Fitting a nanobody to ribosomal protein eS24

The surface this nanobody covers on the archaeal small ribosomal subunit protein eS24 spans several strands, the end of a helix and the lysine-bearing loop that follows it. Every structure and binding outcome here comes from computation, with nothing measured.

Target sequence: MKMDISINEKTENPLLKRTEVRFTVEFEGSTPSRKEVREKLCTLLKSSPELTVIREMKQGFGSKKLLGIARVYSDAEAAKIEHKHILAREKGEKAKKEKKEEKKAEEKK

Starting nanobody: QVQLVESGGGLVQAGGSLRLSCAASGSISSYDTMGWYRQAPGKQRELVAAIISSSMRNYADSVKGRFTLSRDNAKNTVYLQMNSLKPEDTAVYYCNVGSNGEYWGQGTQVTVSS

Backbone model:
């Protein structure tokens, strides 16, 4: 998988001890995962994965482009809290999907 | 296209100080992140210090409190002030700019004798 990430904007928020980063991913092949994108972003931003949180990543116009928003923290505790919230949201979405598939299987019987 | 030139390396006794410079030619955007990496013989390259944004810096734990980044925008130059140097700091130090492209300097040798 090949991907290129462009940093489009950085906006500092000193009160929240973070920098919001808007980025674009151009890729070939399958859509990159959030983990893959976070690792590449850390390299470009010269930060660490525990300080970097991807908030959004949406397929953009033209099919091989993702538009994303990440936050880079200077405070590890704030970053850990946001990571925890993101993971909890992803688990909730998975649980809803699995419940929906169980209902479909039950209805077919 | 961006070219990076490092300077300021050399031989220094433990406890001493050096100041590395990285001068960039060509345009560097406000979105680019500049930093320093180092590589000792037989070891993997590691991040030492980086300017993430105007107010945010990232330092490796092994250098916190001893190394300080600064920037002179008028000269398009980033500095790494290295104090209280230890033999473990011996390495080739590379300046790097990452964002829409990957640009590396040639490296400057820092040798800290005991």
């Amino acid at each position: 998988m090949k991907m290129d990430i462009s940093i489009n904007e950085k906006t500092e928020n000193p009160l929240l001890k973070r920098t919001e980063v808007r980025f674009t991913v151009e890729f070939e092949g399958s859509t990159p995962s959030r983990k893959e994108v976070r690792e590449k972003l850390c390299t470009l931003l010269k930060s660490s994965p525990e300080l970097t949180v991807i908030r959004e990543m949406k397929q953009g116009f033209g099919s091989k482009k993702l538009l994303g928003i990440a936050r880079v923290y200077s405070d590890a505790e704030a970053a850990k809290i946001e990571h925890k919230h993101i993971l909890a949201r992803e688990k909730g979405e998975k649980a809803k999907k699995e419940k929906k598939e169980e209902k479909k299987a039950e209805e077919k019987k | 296209q961006v070219q990076l030139v490092e300077s300021g390396g050399g031989l220094v006794q433990a406890g001493g100080s050096l100041r590395l410079s990285c001068a960039a030619s060509g345009s560097i955007s406000s979105y680019d992140t500049m930093g320093w990496y180092r590589q000792a013989p037989g070891k993997q390259r590691e991040l030492v210090a980086a300017i993430i944004s105007s107010s945010m810096r990232n330092y490796a734990d092994s250098v916190k409190g001893r190394f300080t980044l600064s920037r002179d925008n008028a000269k398009n130059t980033v500095y790494l002030q290295m104090n209280s140097l230890k033999p473990e700091d011996t390495a080739v130090y590379y300046c790097n700019v990452g964002s829409n492209g990957e640009y590396w300097g040639q490296g400057t040798q820092v040798t800290v004798s005991s």

Numbering is sequential along each chain and follows no antibody scheme. At the start, the binder's CDR1 loop lies along target residues I7 to K10, its CDR2 reaches target E12 and the patch around V72, and CDR and framework residues gather around target K46.

Q: What happens with Y to L at position 31 in CDR1, together with G to R at position 98 in CDR3?

A: Predicted binding is much weaker. Binder Y31 originally rests against target I7, N8 and E9, while G98 grazes target L44 and K46. The mutant has no reliable pose, and this pair alone cannot show which substitution is responsible.

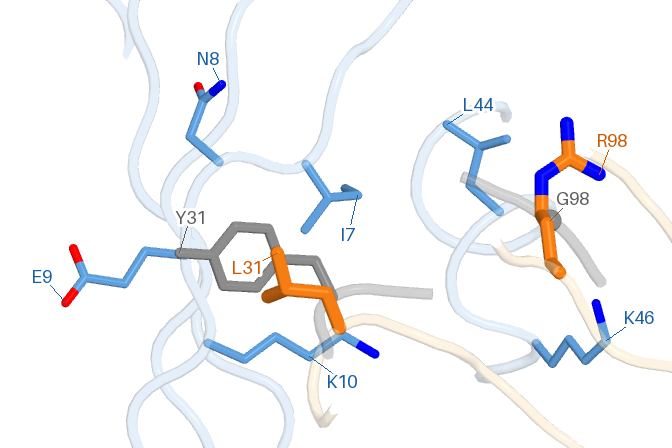
Y to L at position 31 and G to R at position 98, with old side chains gray, new ones orange, and target I7 to K10, L44 and K46 blue. Here and below, any dashes link polar atoms that lie close in one sampled model; the discussion ignores those that don't recur across predictions.

Q: How does N to I at position 100, in CDR3, fare?

A: It brings a large predicted loss. Binder N100 only brushes target I5, S6 and I7, so its contacts do little to explain why the isoleucine mutant cannot be placed reliably.

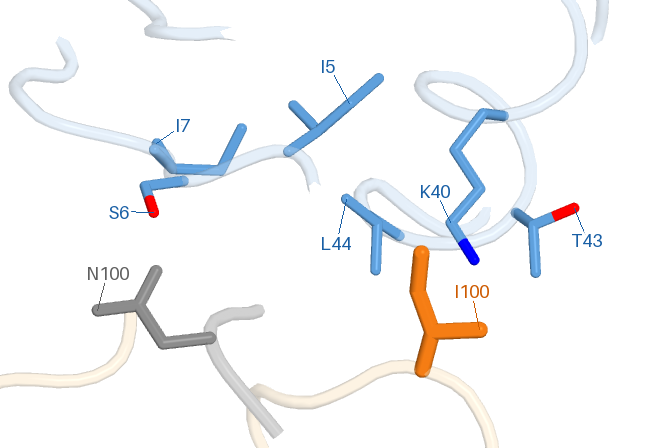
N to I at position 100, near target I5, S6 and I7.

Q: What about G to L at position 35 in CDR1, with S to T at position 54 in CDR2?

A: The predicted loss is large. Binder G35 lies just within reach of target K46, and S54 hydrogen-bonds to target E12 through both backbone and side chain. Either added bulk could disturb the fit, but the mutant's pose is too uncertain to tell.

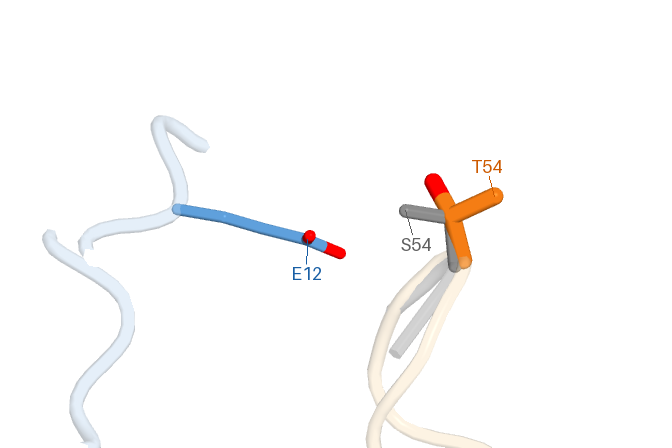
S to T at position 54, beside target E12.

Q: What does N to Q at position 96, in CDR3, do?

A: It makes predicted binding far weaker. Binder N96 lies against target K46 and hydrogen-bonds to it. Glutamine offers the same amide one carbon farther out, yet yields no dependable pose, suggesting that reach matters here.

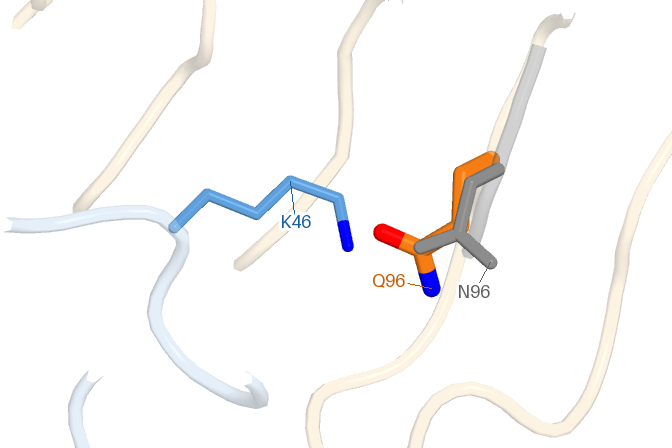
N to Q at position 96, beside target K46.

Q: What follows from G to P at position 35, plus S to L at position 99 in CDR3?

A: A large predicted loss follows, with no clear placement. The original contacts are faint: binder G35 with target K46, and binder S99 with target I7 and L44. Proline restricts the backbone and leucine adds bulk, but their effects cannot be separated.

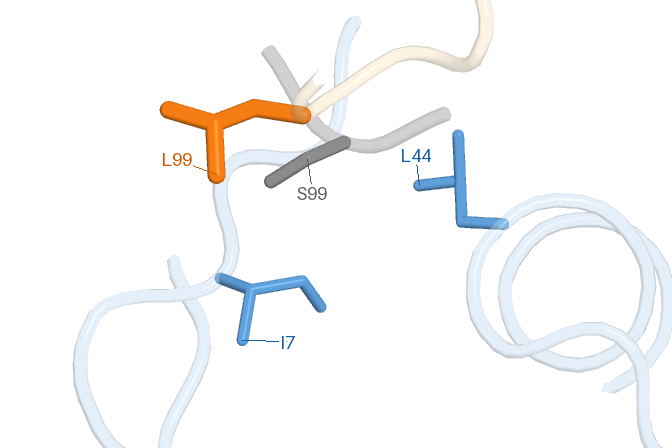
S to L at position 99, near target I7 and L44.

Q: How does the design respond to S to D at position 53, in CDR2?

A: Its predicted binding weakens sharply. Binder S53 touches target E12 and hydrogen-bonds to it. Aspartate is larger and would put a negative charge beside that glutamate, either of which may explain the lack of a convincing pose.

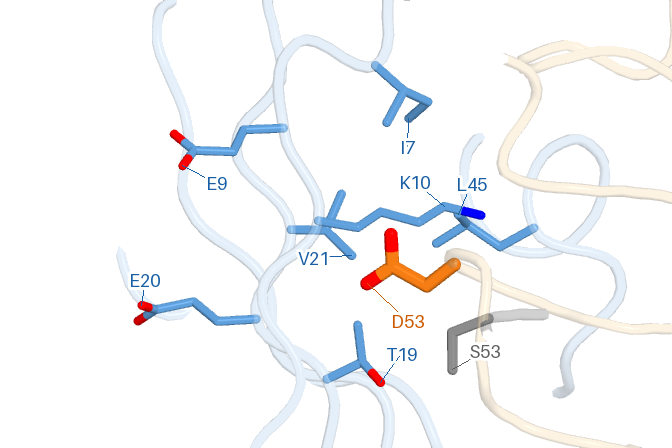
S to D at position 53, with target K10, T19 and V21.

Q: What does Y to L at position 31 do alone?

A: It gives a large predicted gain and becomes the best design so far. Binder L31 gives up tyrosine's contact with target I7 and its hydrogen bond to the N8 backbone. It sits against target N8, E9 and K10, keeping the backbone bond to K10. The smaller, nonpolar side chain may fit this strand more comfortably. The result also implicates arginine at position 98 in the first mutant's loss.

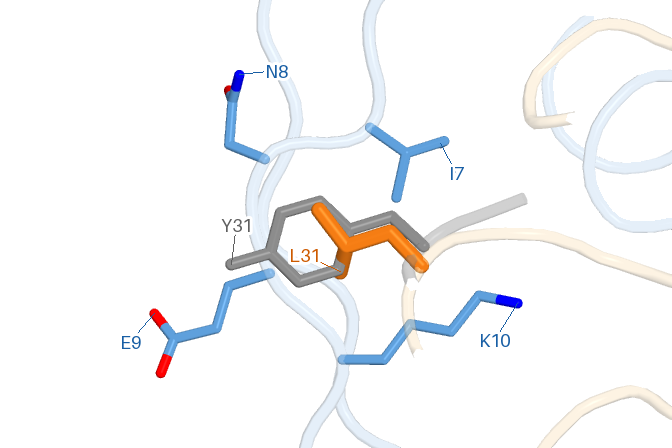
Y to L at position 31, along target I7, N8, E9 and K10.

Q: With L31 carried forward, what comes of S to L at position 53?

A: Predicted binding is much weaker. In this design, binder S53 nestles against target E12 and T19 and hydrogen-bonds to T19. Leucine removes the hydroxyl and probably needs more room than is available. No trustworthy pose emerges.

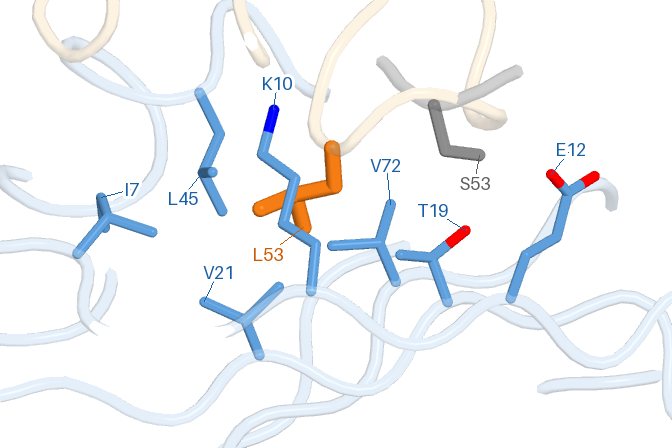
S to L at position 53, with target E12, T19 and V72.

Q: What is the effect of G to F at position 35?

A: The result is a large predicted loss. Binder G35 has no side chain and only skims target K46. An aromatic ring could crowd the binder residues around that lysine, though the uncertain pose leaves this an inference.

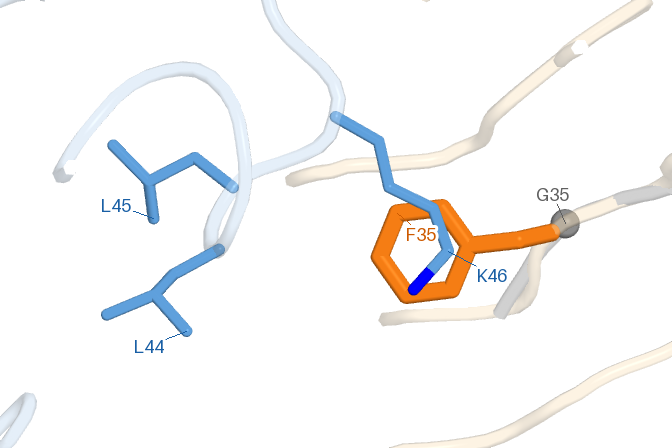
G to F at position 35, near target L44, L45 and K46.

Q: And G to E at position 35?

A: Predicted binding is again far weaker. Glutamate could in principle turn glycine's faint contact with target K46 into a salt bridge, but the mutant has no reliable placement. Complementary charge apparently does not offset the extra size.

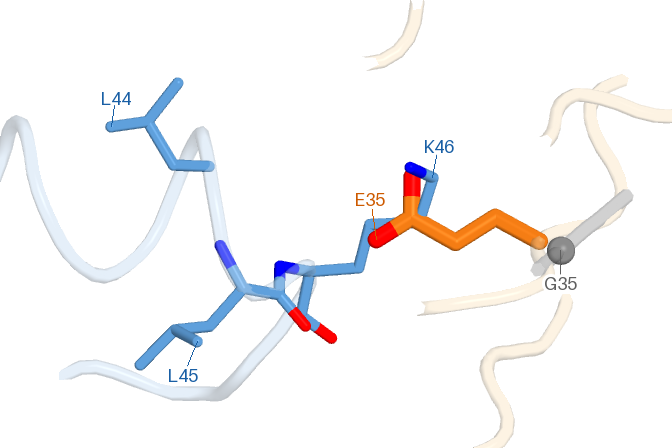
G to E at position 35, near target L44, L45 and K46.

Q: Where does S to N at position 53 lead?

A: It leads to a large predicted loss. Asparagine can form hydrogen bonds, as binder S53 does with target T19, yet gives no dependable pose. With acidic, nonpolar and neutral polar replacements all losing, serine's small size looks important.

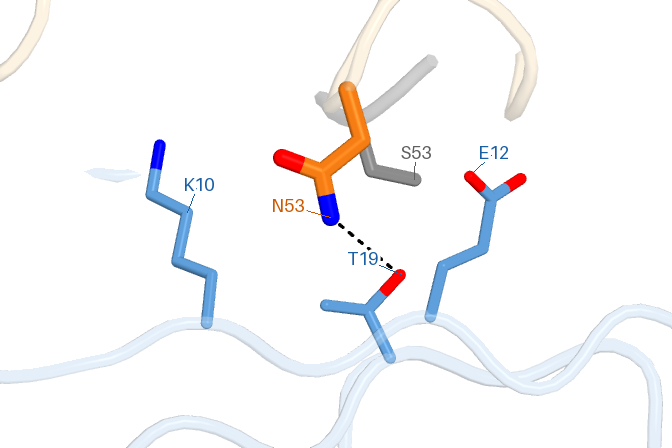
S to N at position 53, with target K10, E12 and T19.

Q: What happens with S to T at position 55 in CDR2, together with S to G at position 99?

A: Predicted binding is stronger, making this the best design so far. Binder T55 keeps serine's backbone and side-chain hydrogen bonds to target E12 and adds packing against it, plausibly through the extra methyl group. Binder G99, like serine before it, hardly reaches target L44. Elsewhere, binder L31 now touches target I7, and binder T33 and N100 gain hydrogen bonds to the backbones of target L45 and I7, respectively. Neither substitution can be credited alone, and both are carried forward with L31.

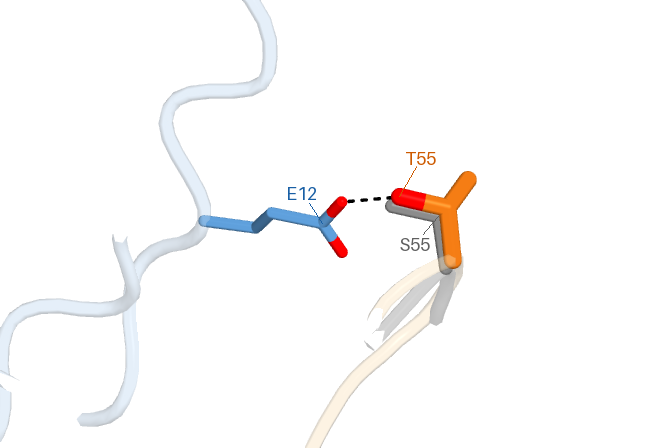
S to T at position 55, beside target E12.

Q: How does N to L at position 100 fare?

A: It produces a large predicted loss and an uncertain pose. Binder N100 now rests on target I7 and hydrogen-bonds to its backbone, a bond leucine's side chain cannot make. Isoleucine also loses in a design without that bond, so the position may have a broader preference for polarity or for asparagine's shape.

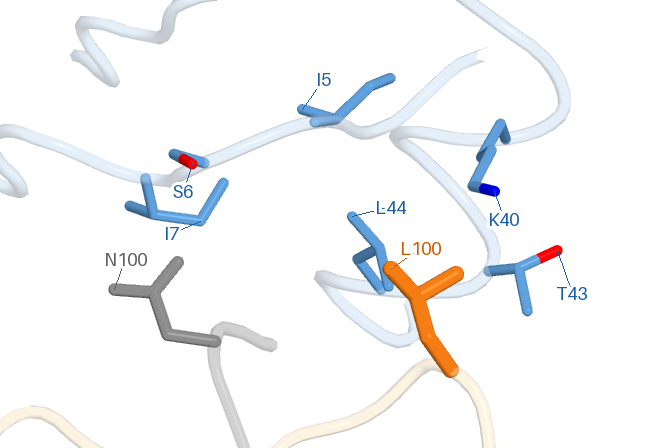
N to L at position 100, near target I5, S6 and I7.

Q: What does G to D at position 35 do?

A: Predicted binding is weaker. Where glycine makes only glancing contact, binder D35 presses against target K46 and forms a salt bridge. Binder L31 also gains a backbone hydrogen bond to target K10, and binder I52 a contact with K46. However, binder T33 loses its hydrogen bonds to target K10, L45 and K46. The new charge pair seems to cost more in its surroundings than it contributes.

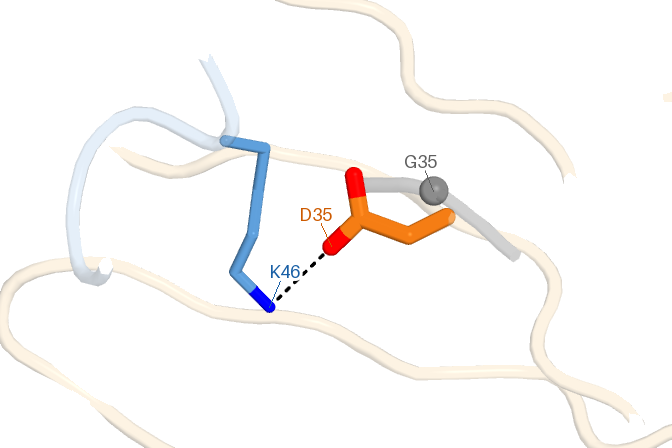
G to D at position 35, beside target K46.

Q: What about N to Y at position 58 in CDR2, with V to P at position 97 in CDR3?

A: The pair causes a large predicted loss. Binder N58 hydrogen-bonds to the backbone of target K46, which binder V97 only grazes. Tyrosine removes the bonding amide, and proline may distort the backbone next to binder N96. Either could account for the unreliable pose.

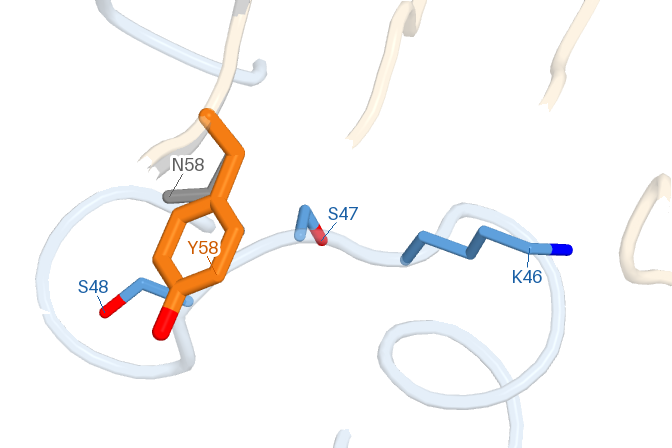
N to Y at position 58, near target K46, S47 and S48.

Q: What comes of M to D at position 56 in CDR2, plus G to D at position 98?

A: Predicted binding becomes much weaker. Binder M56 spreads across target R18, T19, V72, Y73 and S74, while G98 lightly touches target L44 and K46. A short, charged aspartate is unlikely to reproduce methionine's packing, and position 98 may lack room for a side chain. The mutant has no clear pose, and the cause remains unresolved.

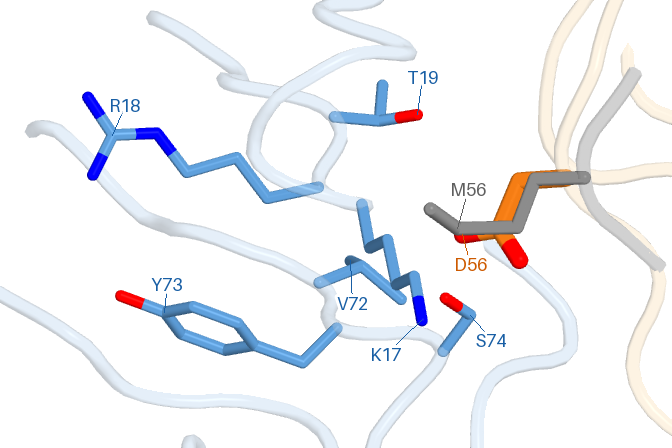
M to D at position 56, with target R18, T19, V72, Y73 and S74.

Q: How does the design respond to I to L at position 52, in CDR2?

A: Predicted binding is essentially unchanged, so isoleucine stays. Binder I52 contacts target S47 and V72 and makes a backbone hydrogen bond to K10, whereas L52 lies against target K46 and S47. Binder L31 gains a backbone bond to target K10, while binder S53 and M56 lose touch with target T19. These shifts appear to balance out.

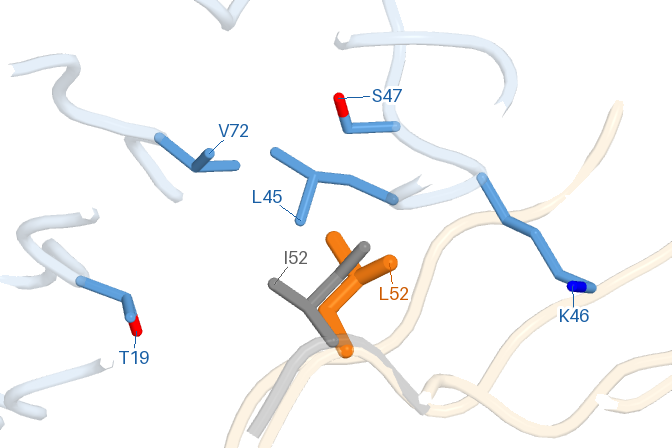
I to L at position 52, with target T19, K46, S47 and V72.

The best design overall combines Y to L at position 31, S to T at position 55 and S to G at position 99. Its interface is confidently modelled, and its predicted binding is far stronger than that of the start.

Final nanobody: QVQLVESGGGLVQAGGSLRLSCAASGSISSLDTMGWYRQAPGKQRELVAAIISSTMRNYADSVKGRFTLSRDNAKNTVYLQMNSLKPEDTAVYYCNVGGNGEYWGQGTQVTVSS

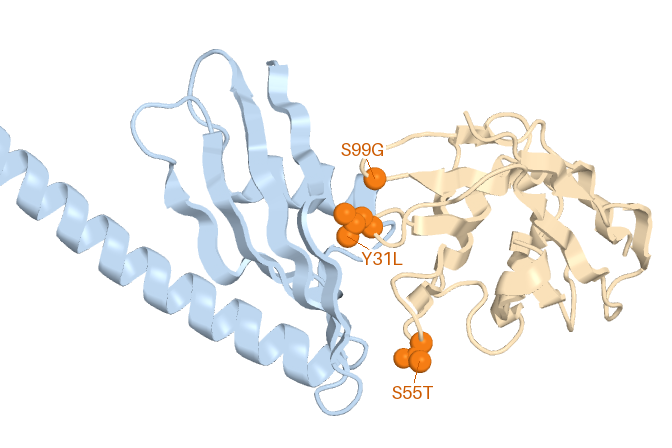
The final complex, with the target pale blue, the binder pale orange and the side chains changed from the start as orange spheres.

Against this target, the predictions favor leucine over tyrosine at binder position 31, along the strand from target I7 to K10, and asparagine at position 100 beside the I7 backbone. Around target E12 they favor the small hydroxyl-bearing binder residues S53, S54 and T55, the last tested only alongside G99. Nonpolar binder residues I52 and M56 cover the patch around target V72, with leucine tolerated at position 52.

Target K46 is held by packing from binder T33, Y37, L47 and A50 and by hydrogen bonds from T33, N58 and N96. The predictions favor leaving this arrangement intact, with glycine at position 35 even when a salt bridge is on offer. They argue against enlarging binder S53, lengthening N96, placing arginine at position 98 or putting a branched nonpolar side chain at position 100.